Interviewer: The site on this conserved protein from Sulfolobaceae is mostly loops, where a tryptophan and aliphatic side chains lie among charges of both signs. An antibody Fv has to suit oily and polar surfaces at once.

The target sequence is: MSAVTEDGLKPTIVLVSASELEEEVKKLSDKVNNLVTDSRAQNEELKTEINNIKSLISWLSIARSQGIWKAKTCKHSVNEKCNAWNISDPEKLGIPQEYVSEGENGSKKVLVGKFSEICITCPLYDPKGR

The starting antibody is: VH: QVQLQESGPGLVKPSETLSLTCTVSGFTILFHAYHWVRQAPGKGLEWLGVIAGLAMYRYNTPFTSRLTISVDTSKNQFSLKLSSVTAADTAVYYCARQFSRPFGHWGQGTLVTVSS VL: EIVLTQSPDFQSVTPKEKVTITCRASQSVEYRLHWYQQKPDQSPKLLIKHASTLQSGIPSRFSGSGSGTDFTLTINSLEAEDAATYYCQQTDGTQYTFGQGTKLEIK

Structure prediction before any mutation:
């Protein structure tokens, strides 16, 4: 049992002077402004870090294109999957799980058609035929 | 100049695990491919497996259930574990570095004898 | 599995003569065939890479030829230090294999 309280039908009236209300509005306004300022500063810092990262890797576009080309032309790449390598820990190589498929005995293979980055520096690239 | 050196126990009891380490100097193990090859006394060379980078590997088919190759980048080493050994696993074990396609650098080799 | 069959298994040869060792692959390995020399109690040493390319530091009396399934290692003028066992190796498939070896002795 619980009795329904009458609080929903009777507003609580608190006498607040105009100057007290103005002071509370100012405090809230200052808090909001500080939060906006802090959020903008954090956003600019993140943008700067992102741009620094982009700058560090922007010259790698040739390497990325070579990875894509190697993944398409390697004799070990069959149906966009590398048959040459097993991967014991895809997370160590930065390989998203959606680009990993099952092999024998719990081994894992990489879908190099979707994650060609592993091909960029592959020491065993092997072009199809002549 | 790149040098490879095998180390580990020279005697292993049957049914136990053979464990060897190859120390690479003069170049980082993060690049190229690194192999284990063995040679039973008076016999030919037998390829066991390869590891590249941190975790890319391939083993010779008869050994897939018993063989593990691993890397320790902080020590610039890679290792071999072969479980459930028998006298047939008695051999000289070599580590080797593959550049392009051939094995251009080899360790000195270490004899491992499997005996009770 | 790609099987490499060397011929002969053993050969006793007079110094200064030409020596020919063959390696036959059970299927085409294109040019992905390499030759190694192994002296007693030593590790293998790369001689010839990619069927015919001489490794740096190897004497010019060694040469290699062939492609596909049939390969030849030639020593033009045998020297006493060439007494060793010679192995071919294929790196075409995902399973690397060696030939059974050819032991070369000096008469």
């Amino acid at each position: 049992m619980s009795a329904v309280t009458e609080d929903g039908l009777k507003p609580t009236i608190v006498l607040v002077s105009a100057s007290e209300l103005e002071e509370e509005v100012k405090k809230l306004s200052d808090k909001v402004n500080n939060l906006v300022t802090d959020s903008r500063a954090q956003n600019e810092e993140l943008k700067t870090e992102i741009n620094n990262i982009k700058s560090l890797i922007s010259w790698l576009s040739i390497a990325r294109s070579q990875g894509i080309w190697k993944a398409k032309t390697c004799k070990h790449s069959v149906n966009e999957k590398c048959n040459a390598w097993n991967i014991s820990d895809p997370e160590k190589l930065g390989i998203p799980q959606e680009y990993v498929s099952e092999g024998e005995n719990g081994s894992k293979k990489v879908l190099v058609g979707k994650f060609s980055e592993i091909c960029i520096t592959c020491p065993l690239y092997d072009p199809k035929g002549r | 100049q790149v040098q490879l050196q095998e180390s580990g126990p020279g005697l292993v009891k049957p049914s136990e695990t053979l464990s060897l380490t190859c120390t690479v100097s003069g170049f980082t193990i993060l690049f190229h491919a690194y192999h284990w090859v063995r040679q039973a006394p008076g016999k030919g060379l037998e390829w066991l497996g390869v590891i590249a980078g941190l975790a890319m590997y391939r083993y010779n088919t008869p050994f897939t259930s018993r063989l593990t190759i691993s890397v320790d980048t902080s020590k610039n080493q890679f290792s071999l574990k072969l479980s459930s050994v028998t006298a047939a696993d008695t051999a000289v074990y070599y580590c080797a570095r593959q550049f392009s396609r051939p094995f251009g650098h080899w360790g000195q080799g270490t004899l491992v004898t499997v005996s009770s | 599995e790609i099987v490499l069959t060397q011929s002969p298994d053993f050969q006793s040869v007079t110094p200064k003569e030409k020596v020919t060792i063959t390696c036959r692959a059970s299927q085409s390995v294109e040019y992905r065939l390499h030759w190694y020399q192994q002296k007693p109690d030593q590790s293998p040493k790369l001689l010839i890479k990619h069927a015919s390319t001489l490794q740096s530091g190897i004497p010019s009396r060694f040469s290699g030829s062939g492609s596909g399934t049939d390969f030849t290692l030639t020593i033009n003028s045998l020297e006493a230090e060439d007494a060793a066992t010679y192995y071919c190796q294929q790196t075409d498939g995902t399973q690397y294999t060696f030939g059974q070896g050819t032991k070369l002795e000096i008469k």

Designer: None of these antibodies has been made or assayed, so structures and binding effects alike are predictions. Numbering runs sequentially along each chain, not by an antibody scheme. We compare each mutant with the reference, the best design so far.

Interviewer: Heavy-chain R58, in CDR-H2, rests against target A84 and hydrogen-bonds to its backbone. Give me a call on R58N: keep, cut, or indifferent?

Designer: Indifferent; predicted binding is about flat, so the reference stays. Asparagine only grazes target A84, W85 and N86, which suggests the arginine's contacts add little overall.

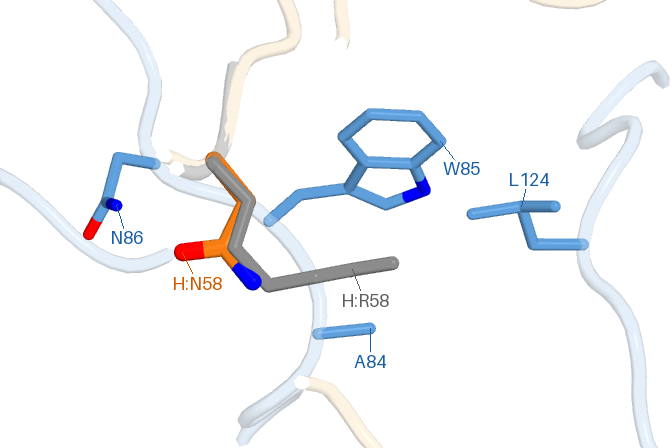
Heavy-chain R58N beside target A84, W85, N86 and L124, with the old side chain gray, the new one orange and target residues blue. Throughout, dashed lines are the polar contacts of just the one model drawn; the description keeps to bonds found in a majority of the models.

Interviewer: In CDR-H2, heavy-chain A55 hydrogen-bonds through its backbone to target S88, and heavy-chain M56 lies against target W85, I87 and I118. In CDR-L3, light-chain D92 salt-bridges target K75, and light-chain Y96 brushes target L124. Is combining heavy-chain A55S and M56Y with light-chain D92Y and Y96V likely to harm binding?

Designer: Yes, it's predicted to be very harmful, and no reliable pose emerges. A rigid tyrosine may not fit where flexible methionine does, but any of the changes could contribute.

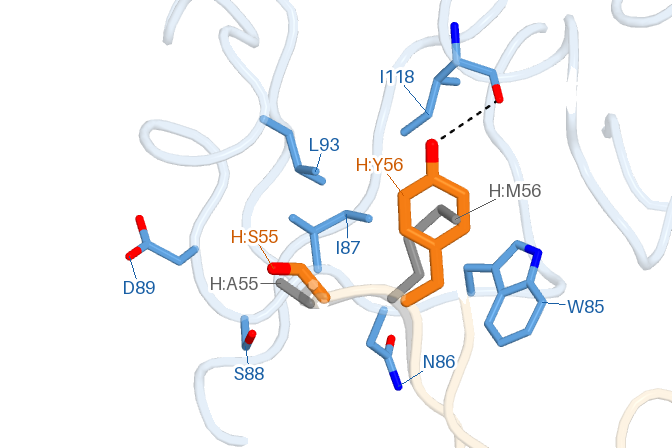
Heavy-chain M56Y and A55S near target W85, I87, S88 and I118.

Interviewer: What consequence does heavy-chain M56E, at that same hydrophobic patch, have alongside light-chain G93V, where the CDR-L3 glycine has no stable contact?

Designer: Predicted binding becomes much weaker, with no trustworthy structure to inspect. Burying a carboxylate among oily side chains is probably costly, though the valine could also strain its loop.

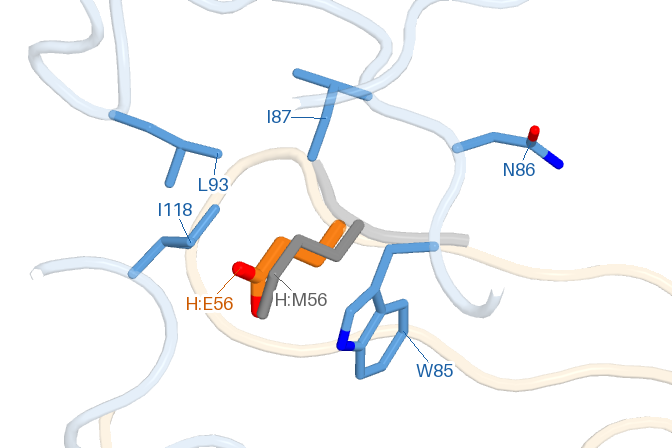
Heavy-chain M56E near target W85, I87 and I118.

Interviewer: Light-chain R32, in CDR-L1, touches and salt-bridges target D126 while sitting near the positive target K75. Assume R32H is introduced. Is binding predicted to drop?

Designer: No, it's predicted to stay about level. Histidine hydrogen-bonds to target D126, and light-chain E30 gains a salt bridge with target K75, perhaps offsetting the lost one. The reference keeps arginine.

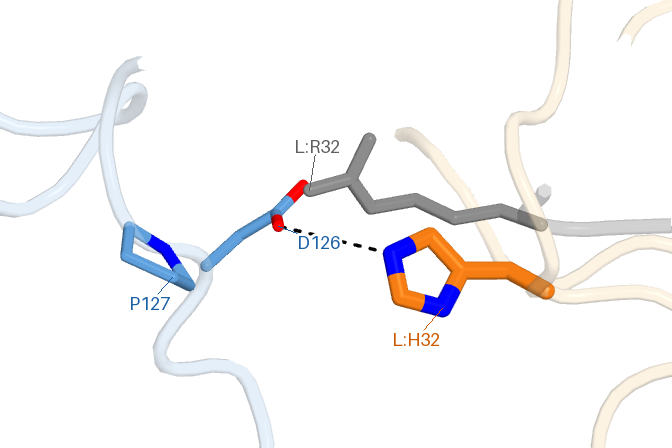
Light-chain R32H beside target D126 and P127.

Interviewer: Would light-chain R32Y, giving up the same salt bridge, be a gain or a loss?

Designer: Neither one, by prediction, so it isn't adopted. Tyrosine hardly reaches target D126. Arginine's attraction to that residue may be partly cancelled by repulsion from target K75.

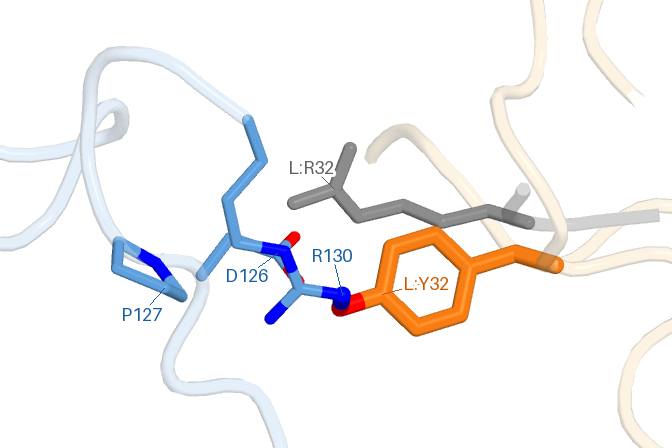
Light-chain R32Y with target D126, P127 and R130.

Interviewer: Now combine light-chain R32Y and D92R, replacing the partners of target D126 and K75, with light-chain T94H and heavy-chain Q98V. The CDR-L3 threonine contacts target A84, and the CDR-H3 glutamine skims target L124. Describe the change in predicted affinity.

Designer: It falls, and the pose is uncertain. The new arginine might repel target K75, but this mutant doesn't isolate that effect.

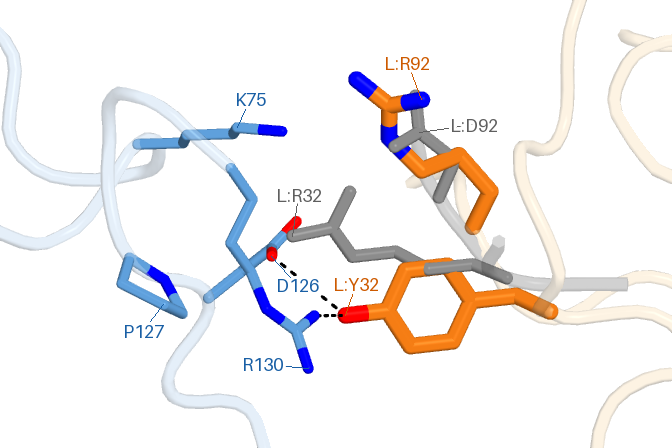
Light-chain R32Y and D92R near target K75, D126, P127 and R130.

Interviewer: Heavy-chain Y57, in CDR-H2, lies along target N86, I87 and S88, pairing backbones with N86. Heavy-chain R101, in CDR-H3, contacts target L124 and D126, with a hydrogen bond to the first's backbone and a salt bridge to the second. Your call on Y57R with R101E?

Designer: Cut; predicted binding worsens. The arginine keeps the backbone pairing and hydrogen-bonds to target S88, but the ring's packing is gone, and the glutamate finds no lasting partner. Light-chain T94 loses its packing too. New heavy-chain contacts with target P123 and L124 apparently don't compensate.

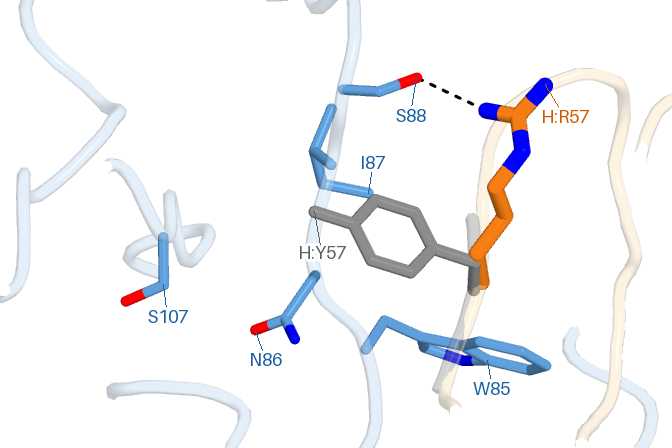
Heavy-chain Y57R beside target W85, N86, I87 and S88.

Interviewer: Heavy-chain V50, in CDR-H2, sits against target W85. Is V50P likely to be harmful?

Designer: Yes, the predicted loss is large, with no dependable pose. Proline lacks an amide hydrogen and restricts the backbone, so it may distort the strand supporting this loop.

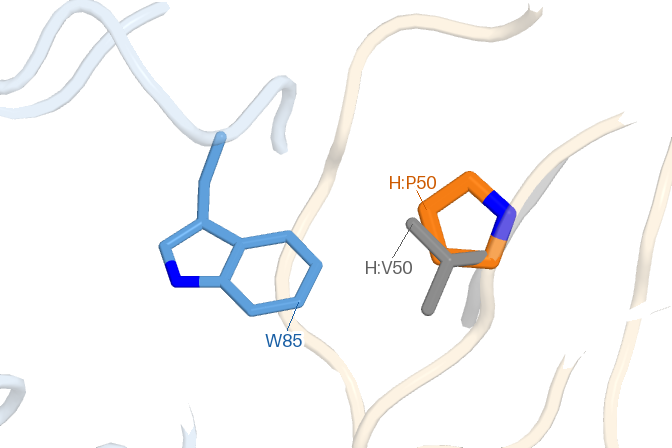
Heavy-chain V50P laid onto the reference's pose, beside target W85.

Interviewer: Take heavy-chain F31G, R58N and R101L with light-chain D92Y. The CDR-H1 phenylalanine has no consistent contact, the arginines engage target A84, L124 and D126, and the aspartate pairs with target K75. What is the consequence for binding?

Designer: Modelled binding becomes stronger, and this mutant becomes the reference. Tyrosine lies against target K75 and makes a backbone hydrogen bond with it, while light-chain R32 loses its close charge repulsion with that lysine. Glycine lightly touches target T121 and P123, and the asparagine and leucine make only glancing contacts. Packing around the lysine may help, but no single change can take the credit.

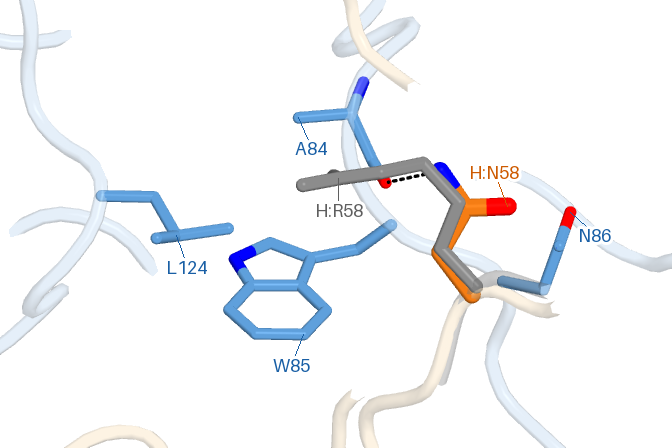
Heavy-chain R58N with target A84, W85, N86 and L124.

Interviewer: Heavy-chain A55 still pairs backbones with target S88, and light-chain T94 rests on target A84. Assume A55G and T94P go in together. Is binding predicted to drop?

Designer: No, it's predicted to rise, and both carry forward. Glycine just brushes target N86, I87 and L93, as proline does target H76, N83 and A84. Heavy-chain M56 and Y57 lose their packing against target I87 and S88, respectively. The contacts don't explain the gain; altered loop conformations might.

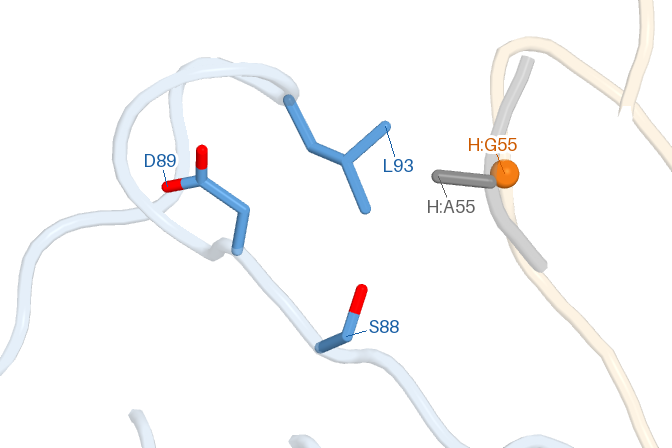
Heavy-chain A55G near target S88, D89 and L93.

Interviewer: Heavy-chain A52, in CDR-H2, nestles against target W85 and P123. Would A52D be a gain or a loss?

Designer: A predicted gain, giving a new reference. Aspartate keeps the packing on target W85, though not P123, and heavy-chain M56 regains target I87. No salt bridge appears, so the benefit may come indirectly from how the loop settles.

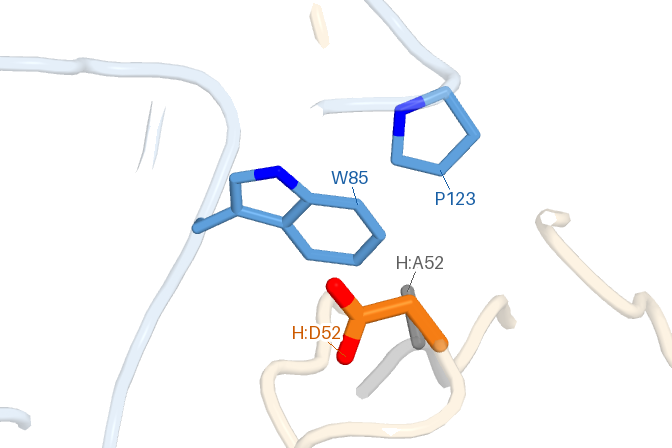
Heavy-chain A52D beside target W85 and P123.

Interviewer: Heavy-chain A33, in CDR-H1, now contacts target P123 and L124, and heavy-chain N58 hydrogen-bonds to the target A84 backbone. Combine A33L and N58T with heavy-chain D52V and light-chain Y92T, at the contacts with target W85 and K75. What happens to predicted affinity?

Designer: It falls sharply, leaving no credible pose. Leucine may crowd a space suited to alanine, and threonine may lose tyrosine's packing, but the causes can't be separated.

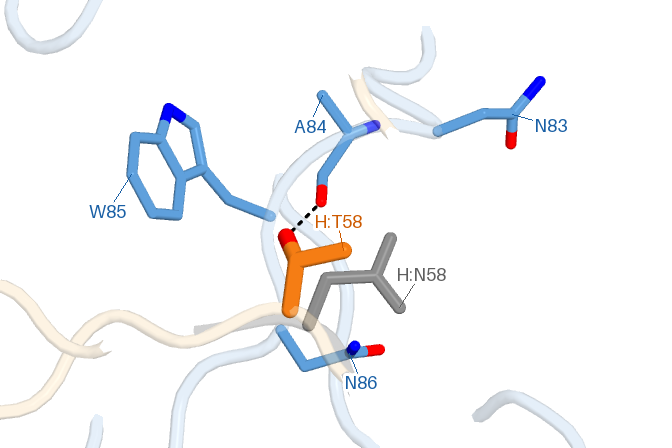
Heavy-chain N58T near target N83, A84, W85 and N86.

Interviewer: Suppose heavy-chain N58R and light-chain Y92D restore the original partners of target A84 and K75. Add heavy-chain L54I, where the CDR-H2 leucine grazes target L93, and light-chain G93R, where glycine has no regular contact. Keep, cut, or indifferent?

Designer: Cut; computed binding worsens. Isoleucine still grazes, aspartate recovers its salt bridge, and heavy-chain R58 bonds to the target N83 and A84 backbones. But that arginine nears target K109, while light-chain R93 and R32 sit near target K75. Repulsion and lost packing plausibly outweigh the added bonds.

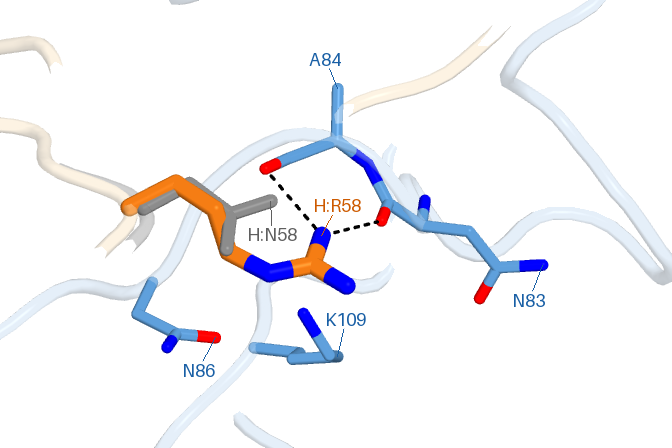
Heavy-chain N58R with target N83, A84, N86 and K109.

Interviewer: Heavy-chain Y57 covers target N86 through S88, and light-chain Y92 leans on target K75. Is Y57N with Y92F likely to hurt?

Designer: Yes, it's predicted to be harmful. Phenylalanine preserves the contacts with target K75. Asparagine keeps the backbone bonds and adds a hydrogen bond to target S88, but loses the ring's packing. That loss is the likelier cause, although neither change appears alone.

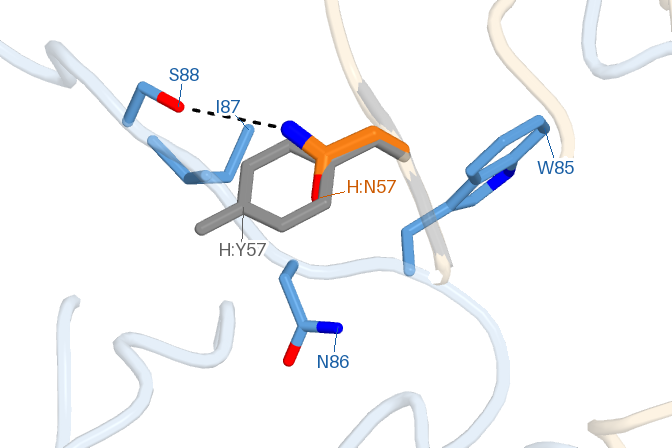
Heavy-chain Y57N beside target W85, N86, I87 and S88.

Interviewer: Light-chain Y31, in CDR-L1, now only skims target R130. What does Y31D do to binding?

Designer: Predicted binding is essentially unchanged, so tyrosine stays. Aspartate salt-bridges target R130, but light-chain R32 gives up packing on target K75 and D126 to lie against that same positive residue. The effects may cancel.

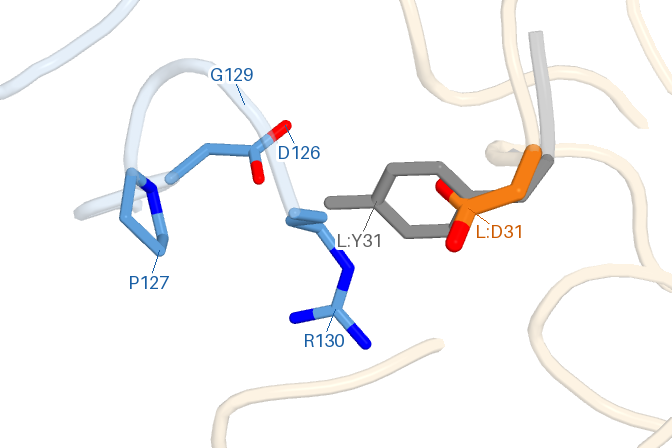
Light-chain Y31D near target D126, P127, G129 and R130.

Interviewer: Assume heavy-chain G31I, V50T and I51L join light-chain P94R. The glycine brushes target T121 and P123; the valine presses on target W85, which its CDR-H2 neighbor isoleucine only grazes; and the proline skims target H76, N83 and A84. Is binding predicted to drop?

Designer: Yes, it's predicted to drop steeply. The new heavy-chain residues make broadly similar contacts. Arginine meets target N83 and salt-bridges target E104, but approaches target K109. Meanwhile heavy-chain M56 loses its packing on target I118, and heavy-chain N58 its bond to target A84, suggesting that CDR-H2 is less well seated.

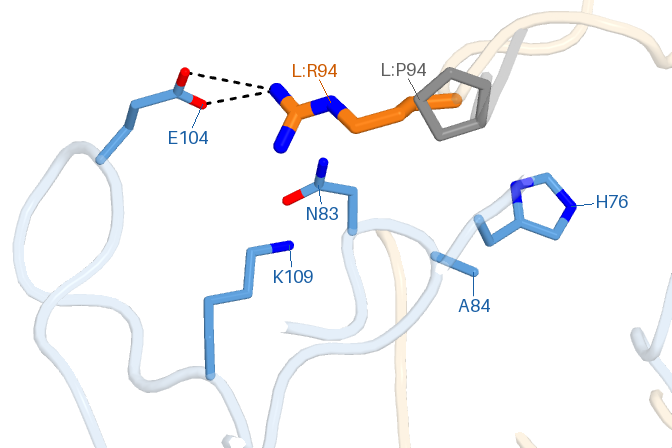
Light-chain P94R with target H76, N83, A84, E104 and K109.

Interviewer: Which design comes out best overall?

Designer: The one carrying heavy-chain F31G, A52D, A55G, R58N and R101L with light-chain D92Y and T94P. Its predicted binding is far better than the starting antibody's, with moderate confidence in the modelled interface.

Its sequence is: VH: QVQLQESGPGLVKPSETLSLTCTVSGFTILGHAYHWVRQAPGKGLEWLGVIDGLGMYNYNTPFTSRLTISVDTSKNQFSLKLSSVTAADTAVYYCARQFSLPFGHWGQGTLVTVSS VL: EIVLTQSPDFQSVTPKEKVTITCRASQSVEYRLHWYQQKPDQSPKLLIKHASTLQSGIPSRFSGSGSGTDFTLTINSLEAEDAATYYCQQTYGPQYTFGQGTKLEIK

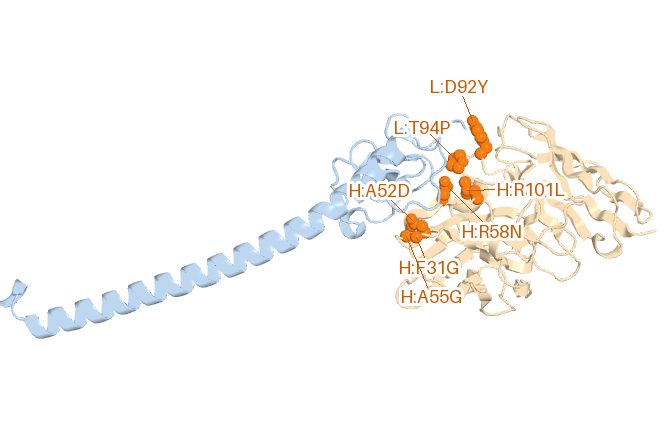
The whole final complex, with the target pale blue, the antibody pale orange and side chains that differ from the start as orange spheres.

Interviewer: So what does this target want from a binder?

Designer: The predictions favor CDR-H2 lying along target A84 through S88. That means valine at heavy-chain 50 and aspartate at heavy-chain 52 against target W85, a flexible hydrophobic side chain at heavy-chain 56 reaching target I87 and I118, and an aromatic ring at heavy-chain 57, whose backbone pairs with target N86. Around these sit a small heavy-chain A33 against target P123 and L124, a neutral hydrogen-bond donor at heavy-chain 58, and an aromatic at light-chain 92 against target K75. Several of these preferences are inferred from combined changes.

The predictions argue against proline at heavy-chain 50 and, less directly, against charge or bulk at heavy-chain 56, losing the ring at heavy-chain 57, and adding positive charge near target K75 or K109. Light-chain 31 and 32 tolerate the single changes considered, and a new salt bridge there brings no clear predicted gain.